Client: The target is the DUF1320 domain-containing protein from Oscillospiraceae: MSCWEVKDYLGELTDISAYKEEEILPLCRSCIKEIDSRLKPDADREDFRVIAAAAGLAYYKLALKKSSLESEPSITSFKAGDVSIEQDSKTVEDFLERAKDFYDKKSADIIPLCKDDSFAFNQIKVM

The starting nanobody, numbered sequentially along its chain, is: DVQLVESGGGLVQPGGSLRLSCAASESIVSTYIMAWYRQGPGEQRELVAVIFRSGSTDYADSVKGRFTISRDNAKNMVYLLMSNLRPEDTAVYYCNRLGRGPWGQGTQVTVSS

Consultant: Every structure and outcome here is a computed prediction, untested by experiment.

Client: In CDR1, the binder's Ile33 rests against target Glu93 and Leu96, and its backbone hydrogen-bonds to Glu93. How would Ile33→Asp change engagement with the target?

Consultant: It is predicted to weaken engagement greatly, leaving no reliable binding pose. Aspartate probably gives up the nonpolar contact with target Leu96 while bringing negative charge near Glu93.

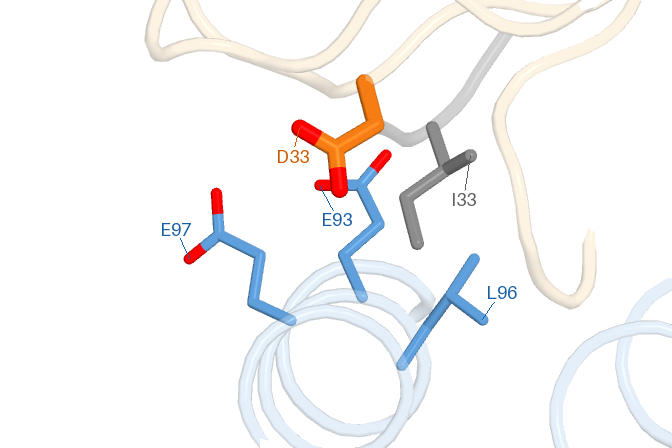
Ile33→Asp beside target Glu93, Leu96 and Glu97, with the old side chain gray, the new one orange and target residues blue. The close-ups each come from a single predicted structure, whose polar contacts are dashed; the discussion ignores those that don't recur across predictions.

Client: Arg100, in the binder's CDR3, forms a salt bridge with target Glu86 and a hydrogen bond with Ser89. Would Arg100→Met be expected to raise or lower binding?

Consultant: Lower it, most likely, and the variant has no dependable pose. Methionine is long but uncharged, so it presumably cannot replace the polar links that arginine makes in this design.

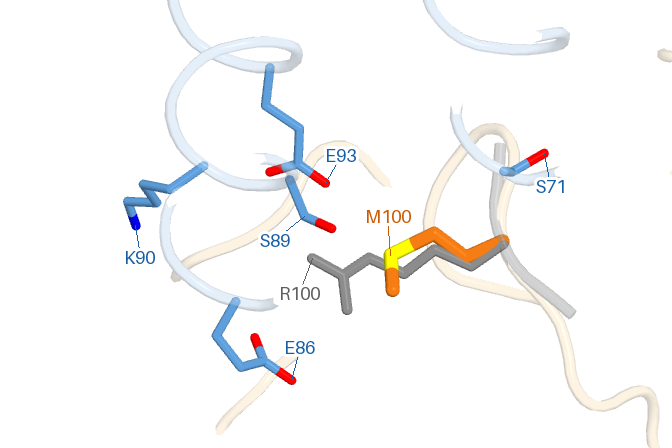
Arg100→Met laid onto the earlier pose, near target Glu86 and Ser89.

Client: Is Ile33→Val, at the binder position touching target Glu93 and Leu96, likely to make it stickier?

Consultant: No, it is predicted to be less sticky, with an uncertain placement. Valine keeps the branched, nonpolar character but is one carbon smaller, which suggests that filling this spot matters as well.

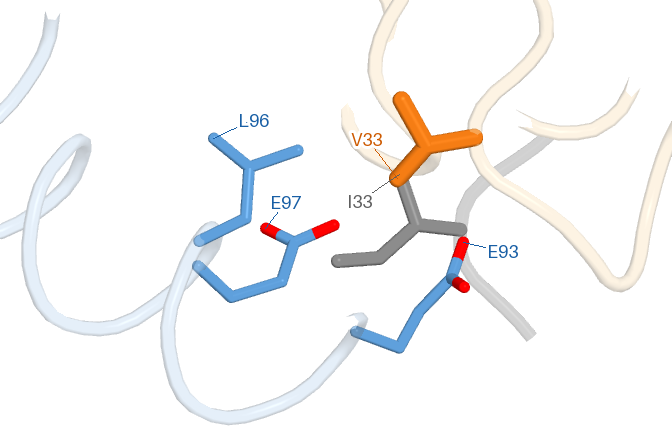
Ile33→Val with target Glu93, Leu96 and Glu97.

Client: Take Tyr32→Arg + Ile33→His + Arg53→Asp + Arg100→Tyr. Besides the contacts of Ile33 and Arg100, this involves Tyr32, which hydrogen-bonds to target Glu86 and leans on Glu93, and CDR2's Arg53, which pairs with target Asp94 and Glu97 despite nearby Lys90. Frankly, is that bad news for binding?

Consultant: Yes, predicted binding suffers badly, and no convincing pose emerges. Aspartate facing two target acids is a plausible culprit, as is losing the isoleucine, but this variant cannot separate the substitutions.

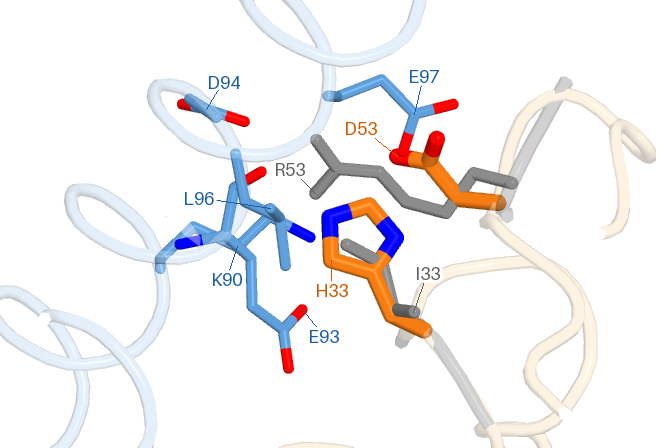
Ile33→His and Arg53→Asp laid onto the earlier pose, near target Glu93, Asp94, Leu96 and Glu97.

Client: How would Tyr32→Arg + Phe52→Ile + Arg97→Pro + Arg100→Phe affect engagement? Tyr32 and Arg100 both bond to target Glu86, which the binder's Arg97 only grazes. Phe52, in CDR2, lies against target Tyr60, Leu96, Glu97 and Lys100.

Consultant: Modelled engagement weakens sharply, with no trustworthy pose. Removing a well-surrounded ring, dropping a salt bridge and constraining CDR3 with proline could each contribute. The starting design remains the incumbent.

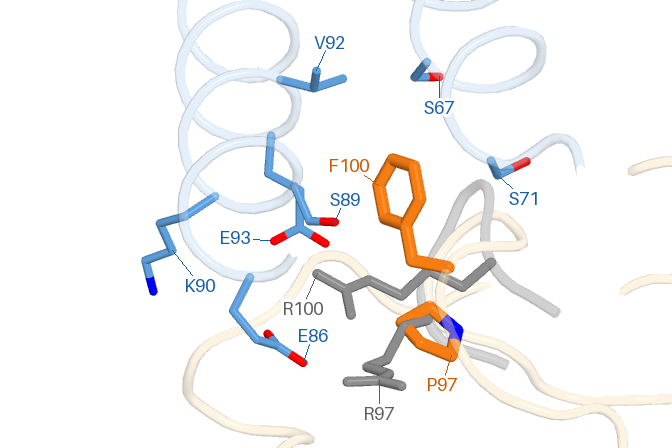
Arg100→Phe and Arg97→Pro laid onto the earlier pose, near target Glu86, Ser89 and Glu93.

Client: Thr31, in the binder's CDR1, hydrogen-bonds through its backbone to target Lys90. Should Thr31→Glu raise or lower binding relative to the incumbent?

Consultant: Raise it, according to the prediction, so Glu31 is carried forward. The binder shifts, and Glu31 makes no lasting contact with the target, even with Lys90. The contacts don't explain this gain.

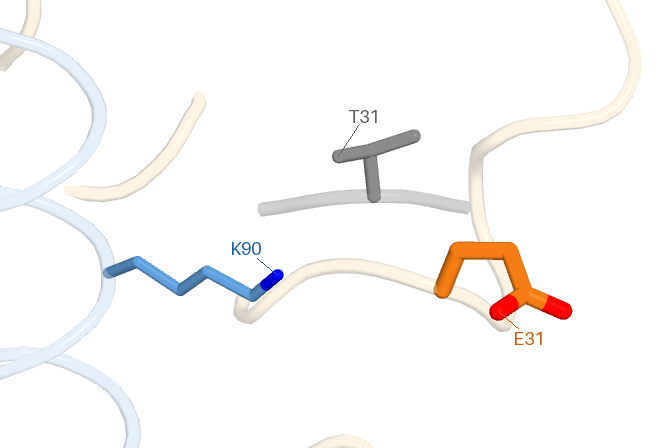
Thr31→Glu with target Lys90.

Client: In that pose, the binder's Tyr32 only brushes target Glu93. Is Tyr32→Arg alone likely to make it stickier?

Consultant: Yes, it is predicted to be stickier, and it joins Glu31 in the incumbent. The pose adjusts, and Arg32 lies along target Glu93 and forms a salt bridge with it. A long, positive side chain seems to suit this acidic surface. Both earlier combinations contained this substitution, which shows how little a group's result says about one member.

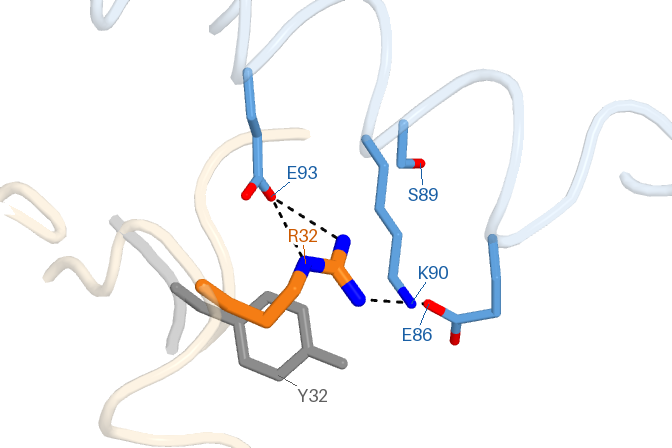
Tyr32→Arg with target Glu86, Ser89, Lys90 and Glu93.

Client: The binder's Arg53 now lies against target Asp94 and Glu97, forming salt bridges with both and a backbone hydrogen bond with Glu97. Is Arg53→Lys bad news?

Consultant: Yes, binding is expected to suffer. In a shifted pose, Lys53 keeps the bridge to target Asp94 and still touches Glu97, backbone bond included, but loses the bridge to Glu97. Arginine's broad charged tip probably spans this pair of acids more easily.

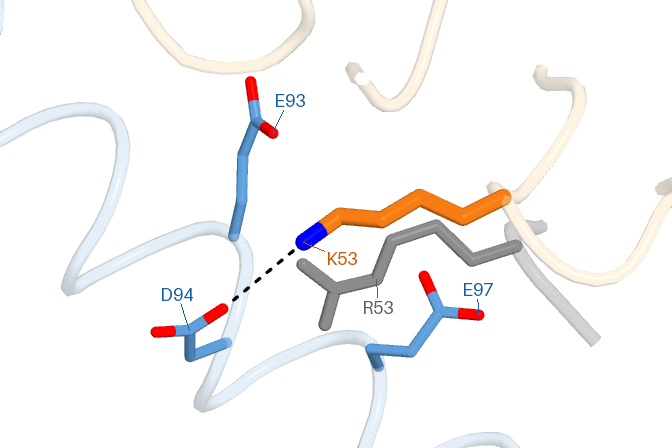
Arg53→Lys with target Glu93, Asp94 and Glu97.

Client: In the binder's CDR2, Ser54 hydrogen-bonds to target Glu97, Ser56 to Lys100 and Asp104, and Asp58 to Tyr60, which it also rests on. CDR3's Gly99 skims target Ser67. What would Ser54→Asp + Ser56→Phe + Asp58→Leu + Gly99→Ala do to engagement?

Consultant: It is predicted to weaken it severely, and no pose is credible. The variant replaces polar partners with nonpolar ones and puts an acid near target Glu97. Either could hurt, though no single substitution can be blamed.

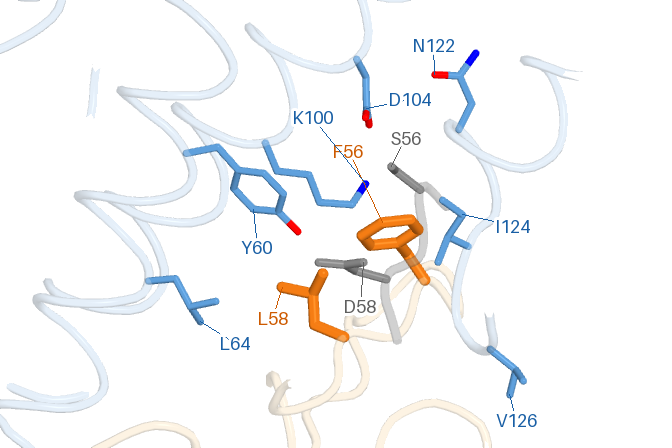
Asp58→Leu and Ser56→Phe with target Tyr60, Lys100 and Asp104.

Client: The binder's Phe52 still sits among target Tyr60, Leu96, Glu97 and Lys100. Would Phe52→Tyr be expected to raise or lower binding?

Consultant: Lower it, most likely. Tyr52 hydrogen-bonds to target Tyr60 instead of packing against it, and keeps its other neighbours. But the binder moves, its Arg53 stops resting on target Glu97, and its Ser56 loses the bond to target Asp104. Accommodating the hydroxyl seems to cost more than it brings.

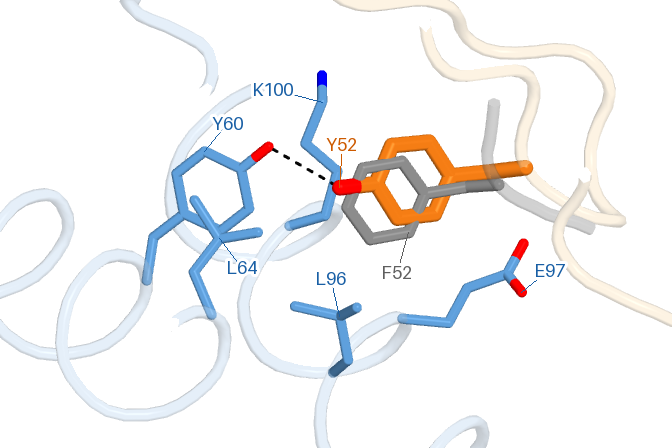
Phe52→Tyr with target Tyr60, Leu96, Glu97 and Lys100.

Client: Is Gly99→Leu, where the binder hardly reaches target Ser67, likely to make it stickier?

Consultant: No, predicted binding is about unchanged, so glycine stays. With a shift in pose, Leu99 settles against target Ser67 and Ser68. There is apparently room, but small polar residues may offer leucine little reward.

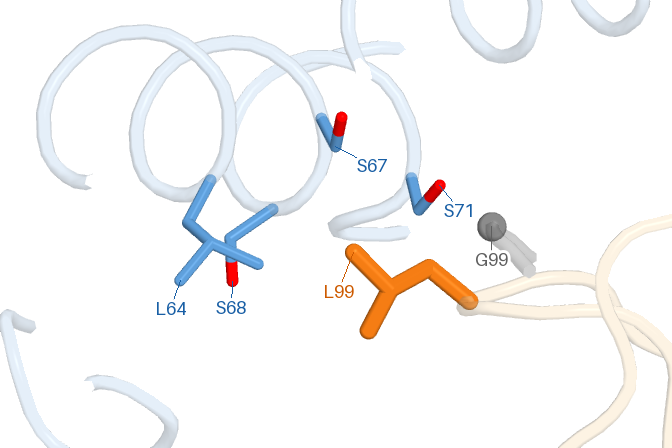
Gly99→Leu with target Leu64, Ser67, Ser68 and Ser71.

Client: Is Phe52→Asn bad news, at the binder position bordered by target Tyr60, Leu96, Glu97 and Lys100?

Consultant: Yes, modelled binding suffers. The binder adopts a different pose, with Asn52 hydrogen-bonding to the backbone of target Glu46 and touching Phe48. A small polar side chain probably cannot anchor the original site as the ring does.

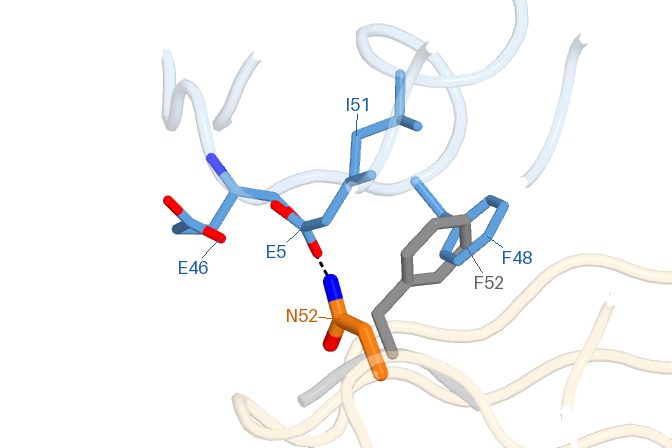
Phe52→Asn with the old binder laid onto the new pose, near target Glu46 and Phe48.

Client: The binder's Ser56 hydrogen-bonds to target Lys100 and Asp104. How would Ser56→Leu alone change engagement?

Consultant: Predicted engagement weakens greatly. Leu56 finds no stable partner, and the binder shifts. Its Ile33 leaves target Leu96, and its Arg53 and Ser54 lose their backbone bonds to target Glu97. New contacts, from Arg53 to target Glu93 and from Leu98 to target Ser67 and Ser89, evidently don't compensate. This charged patch seems to need a polar partner.

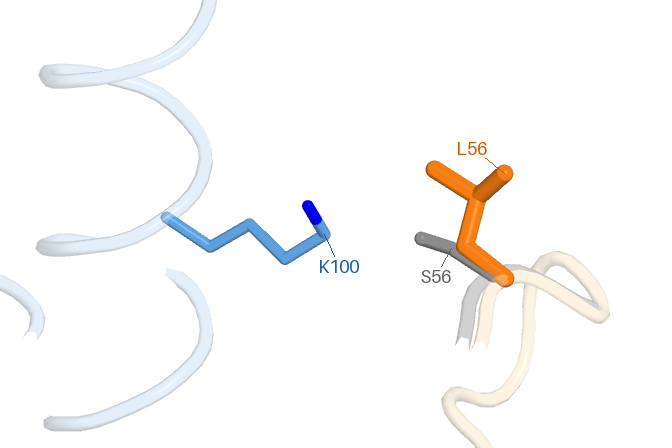
Ser56→Leu with the old binder laid onto the new pose, near target Lys100.

Client: The incumbent's Ile33 still lies against target Glu93 and Leu96. Would Ile33→Trp raise or lower binding?

Consultant: Lower it a great deal, by prediction, and the pose becomes unreliable. Tryptophan is probably too bulky. Together with valine and aspartate, it suggests a spot selective for both size and nonpolar character.

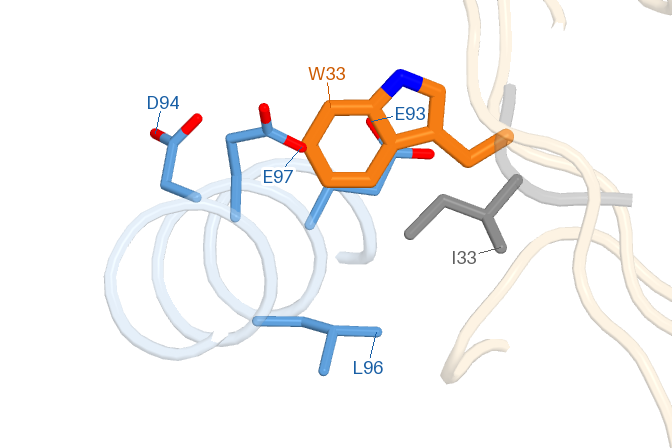
Ile33→Trp with target Glu93, Asp94, Leu96 and Glu97.

Client: The binder's Arg32 rests along target Glu93 and pairs with its charge. Is Arg32→Pro likely to make the binder stickier?

Consultant: No, it is expected to be far less sticky, with no well-defined pose. Proline cannot form that salt bridge, and its ring may distort CDR1 right beside Ile33.

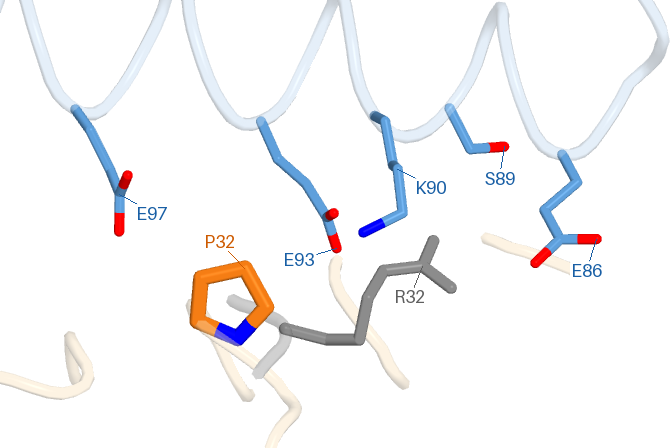
Arg32→Pro with target Glu86, Ser89, Lys90 and Glu93.

Client: Consider Arg53→Lys + Ser56→Asp + Leu98→Ile + Arg100→Tyr. Arg53 bridges target Asp94 and Glu97, and Ser56 bonds to target Lys100 and Asp104. In CDR3, Leu98 touches target Leu96, while Arg100 no longer has a steady partner. Is this bad news?

Consultant: No, good news: predicted binding rises, and all four substitutions enter the incumbent. In a shifted pose, Lys53 forms salt bridges with target Glu93 and Glu97. Asp56 lies against target Lys100 and pairs with it, although like-charged Asp104 is close. Ile98 nestles among target Ser67, Val92, Glu93 and Leu96, Tyr100 rests on target Ile85 and Ser89, and both make backbone hydrogen bonds with Ser89.

Meanwhile target Glu97 loses its contact with the binder's Phe52 and its backbone bond with Ser54. Broader CDR3 packing and the new charge pairs plausibly outweigh that, but no one substitution can take the credit. Lys53 alone lowers predicted binding, so context seems to matter.

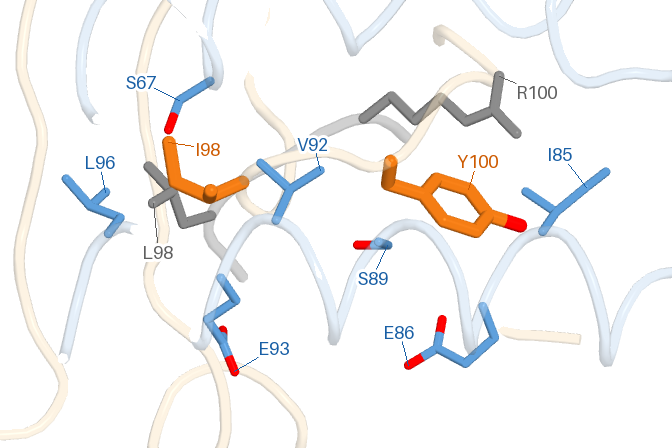
Leu98→Ile and Arg100→Tyr with target Ser67, Ile85, Ser89, Val92, Glu93 and Leu96.

Client: Thr57, in the binder's CDR2, has no consistent contact with the target. How would Thr57→Ile change engagement?

Consultant: It leaves modelled engagement about the same, and threonine stays. Ile57 only grazes target Lys125, probably too peripheral a contact to matter.

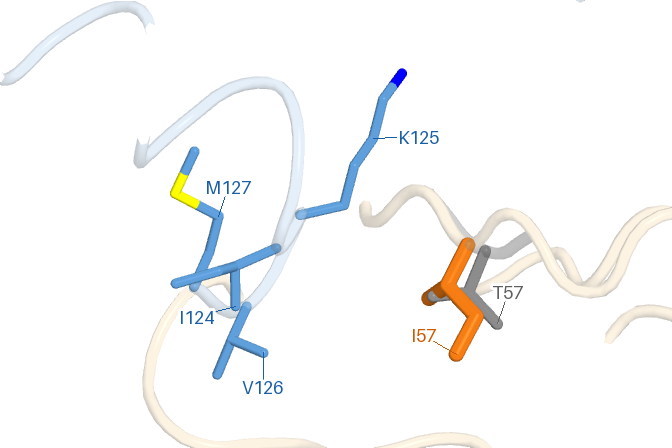
Thr57→Ile with target Ile124, Lys125, Val126 and Met127.

Client: The binder's Phe52 now touches target Tyr60, Leu96 and Lys100. Would Phe52→Trp be expected to raise or lower binding?

Consultant: Lower it, and by a wide predicted margin. Trp52 keeps those neighbours and reaches target Glu97 too, but the binder's Asp56 no longer rests on target Lys100, and its Ile98 no longer rests on target Glu93. Asp56 also moves away from target Asp104, without apparent benefit. The larger ring may disturb the surrounding fit, though these changes only partly explain so large a drop.

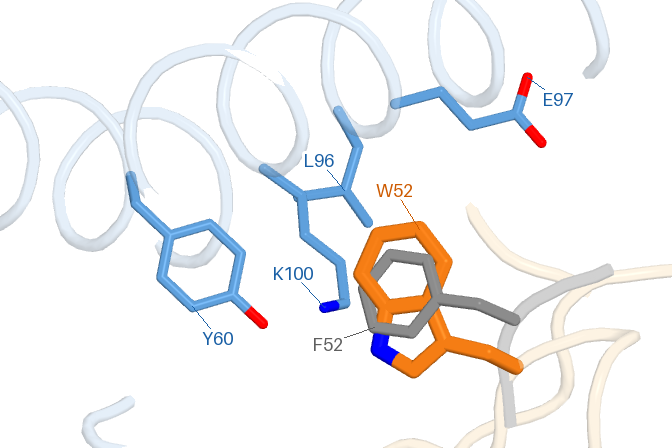
Phe52→Trp with target Tyr60, Leu96, Glu97 and Lys100.

Client: Which design comes out best overall?

Consultant: The one carrying Thr31→Glu + Tyr32→Arg + Arg53→Lys + Ser56→Asp + Leu98→Ile + Arg100→Tyr. It is predicted to bind far better than the start, with moderate confidence in its interface.

Its sequence is: DVQLVESGGGLVQPGGSLRLSCAASESIVSERIMAWYRQGPGEQRELVAVIFKSGDTDYADSVKGRFTISRDNAKNMVYLLMSNLRPEDTAVYYCNRIGYGPWGQGTQVTVSS

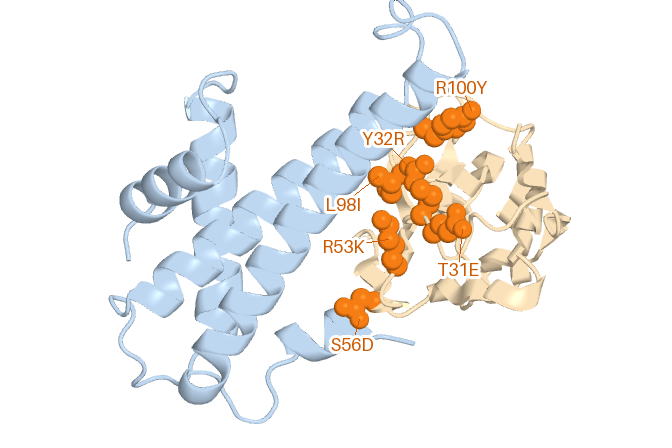
The whole final complex, with the target pale blue, the binder pale orange and the side chains that differ from the start as orange spheres.

Client: What does this target want from a binder?

Consultant: The predictions favor closely fitted nonpolar side chains around target Leu96, on a largely helical surface. That means isoleucine at binder position 33 and phenylalanine at 52, since every smaller, larger or more polar replacement tried alone fares worse. Ile98 and Tyr100 extend the packing toward target Val92 and Ile85, though their support comes only from a combined variant.

Around that core, they favor complementary charges. The binder's Arg32 pairs with target Glu86 and Glu93 in the final design, and its Arg97 also pairs with Glu86. Position 53 suits a positive side chain facing the acids around target Glu97, with arginine or lysine depending on context. Position 56 suits a small polar or acidic partner for target Lys100, and the binder's Asp58 keeps its hydrogen bond to target Tyr60. Glu31 is favored for reasons the contacts leave open.

The predictions argue against aspartate at binder position 33, tryptophan at 33 or 52, proline at 32 and leucine at 56. Extra nonpolar bulk at 57 or 99 brings no expected gain.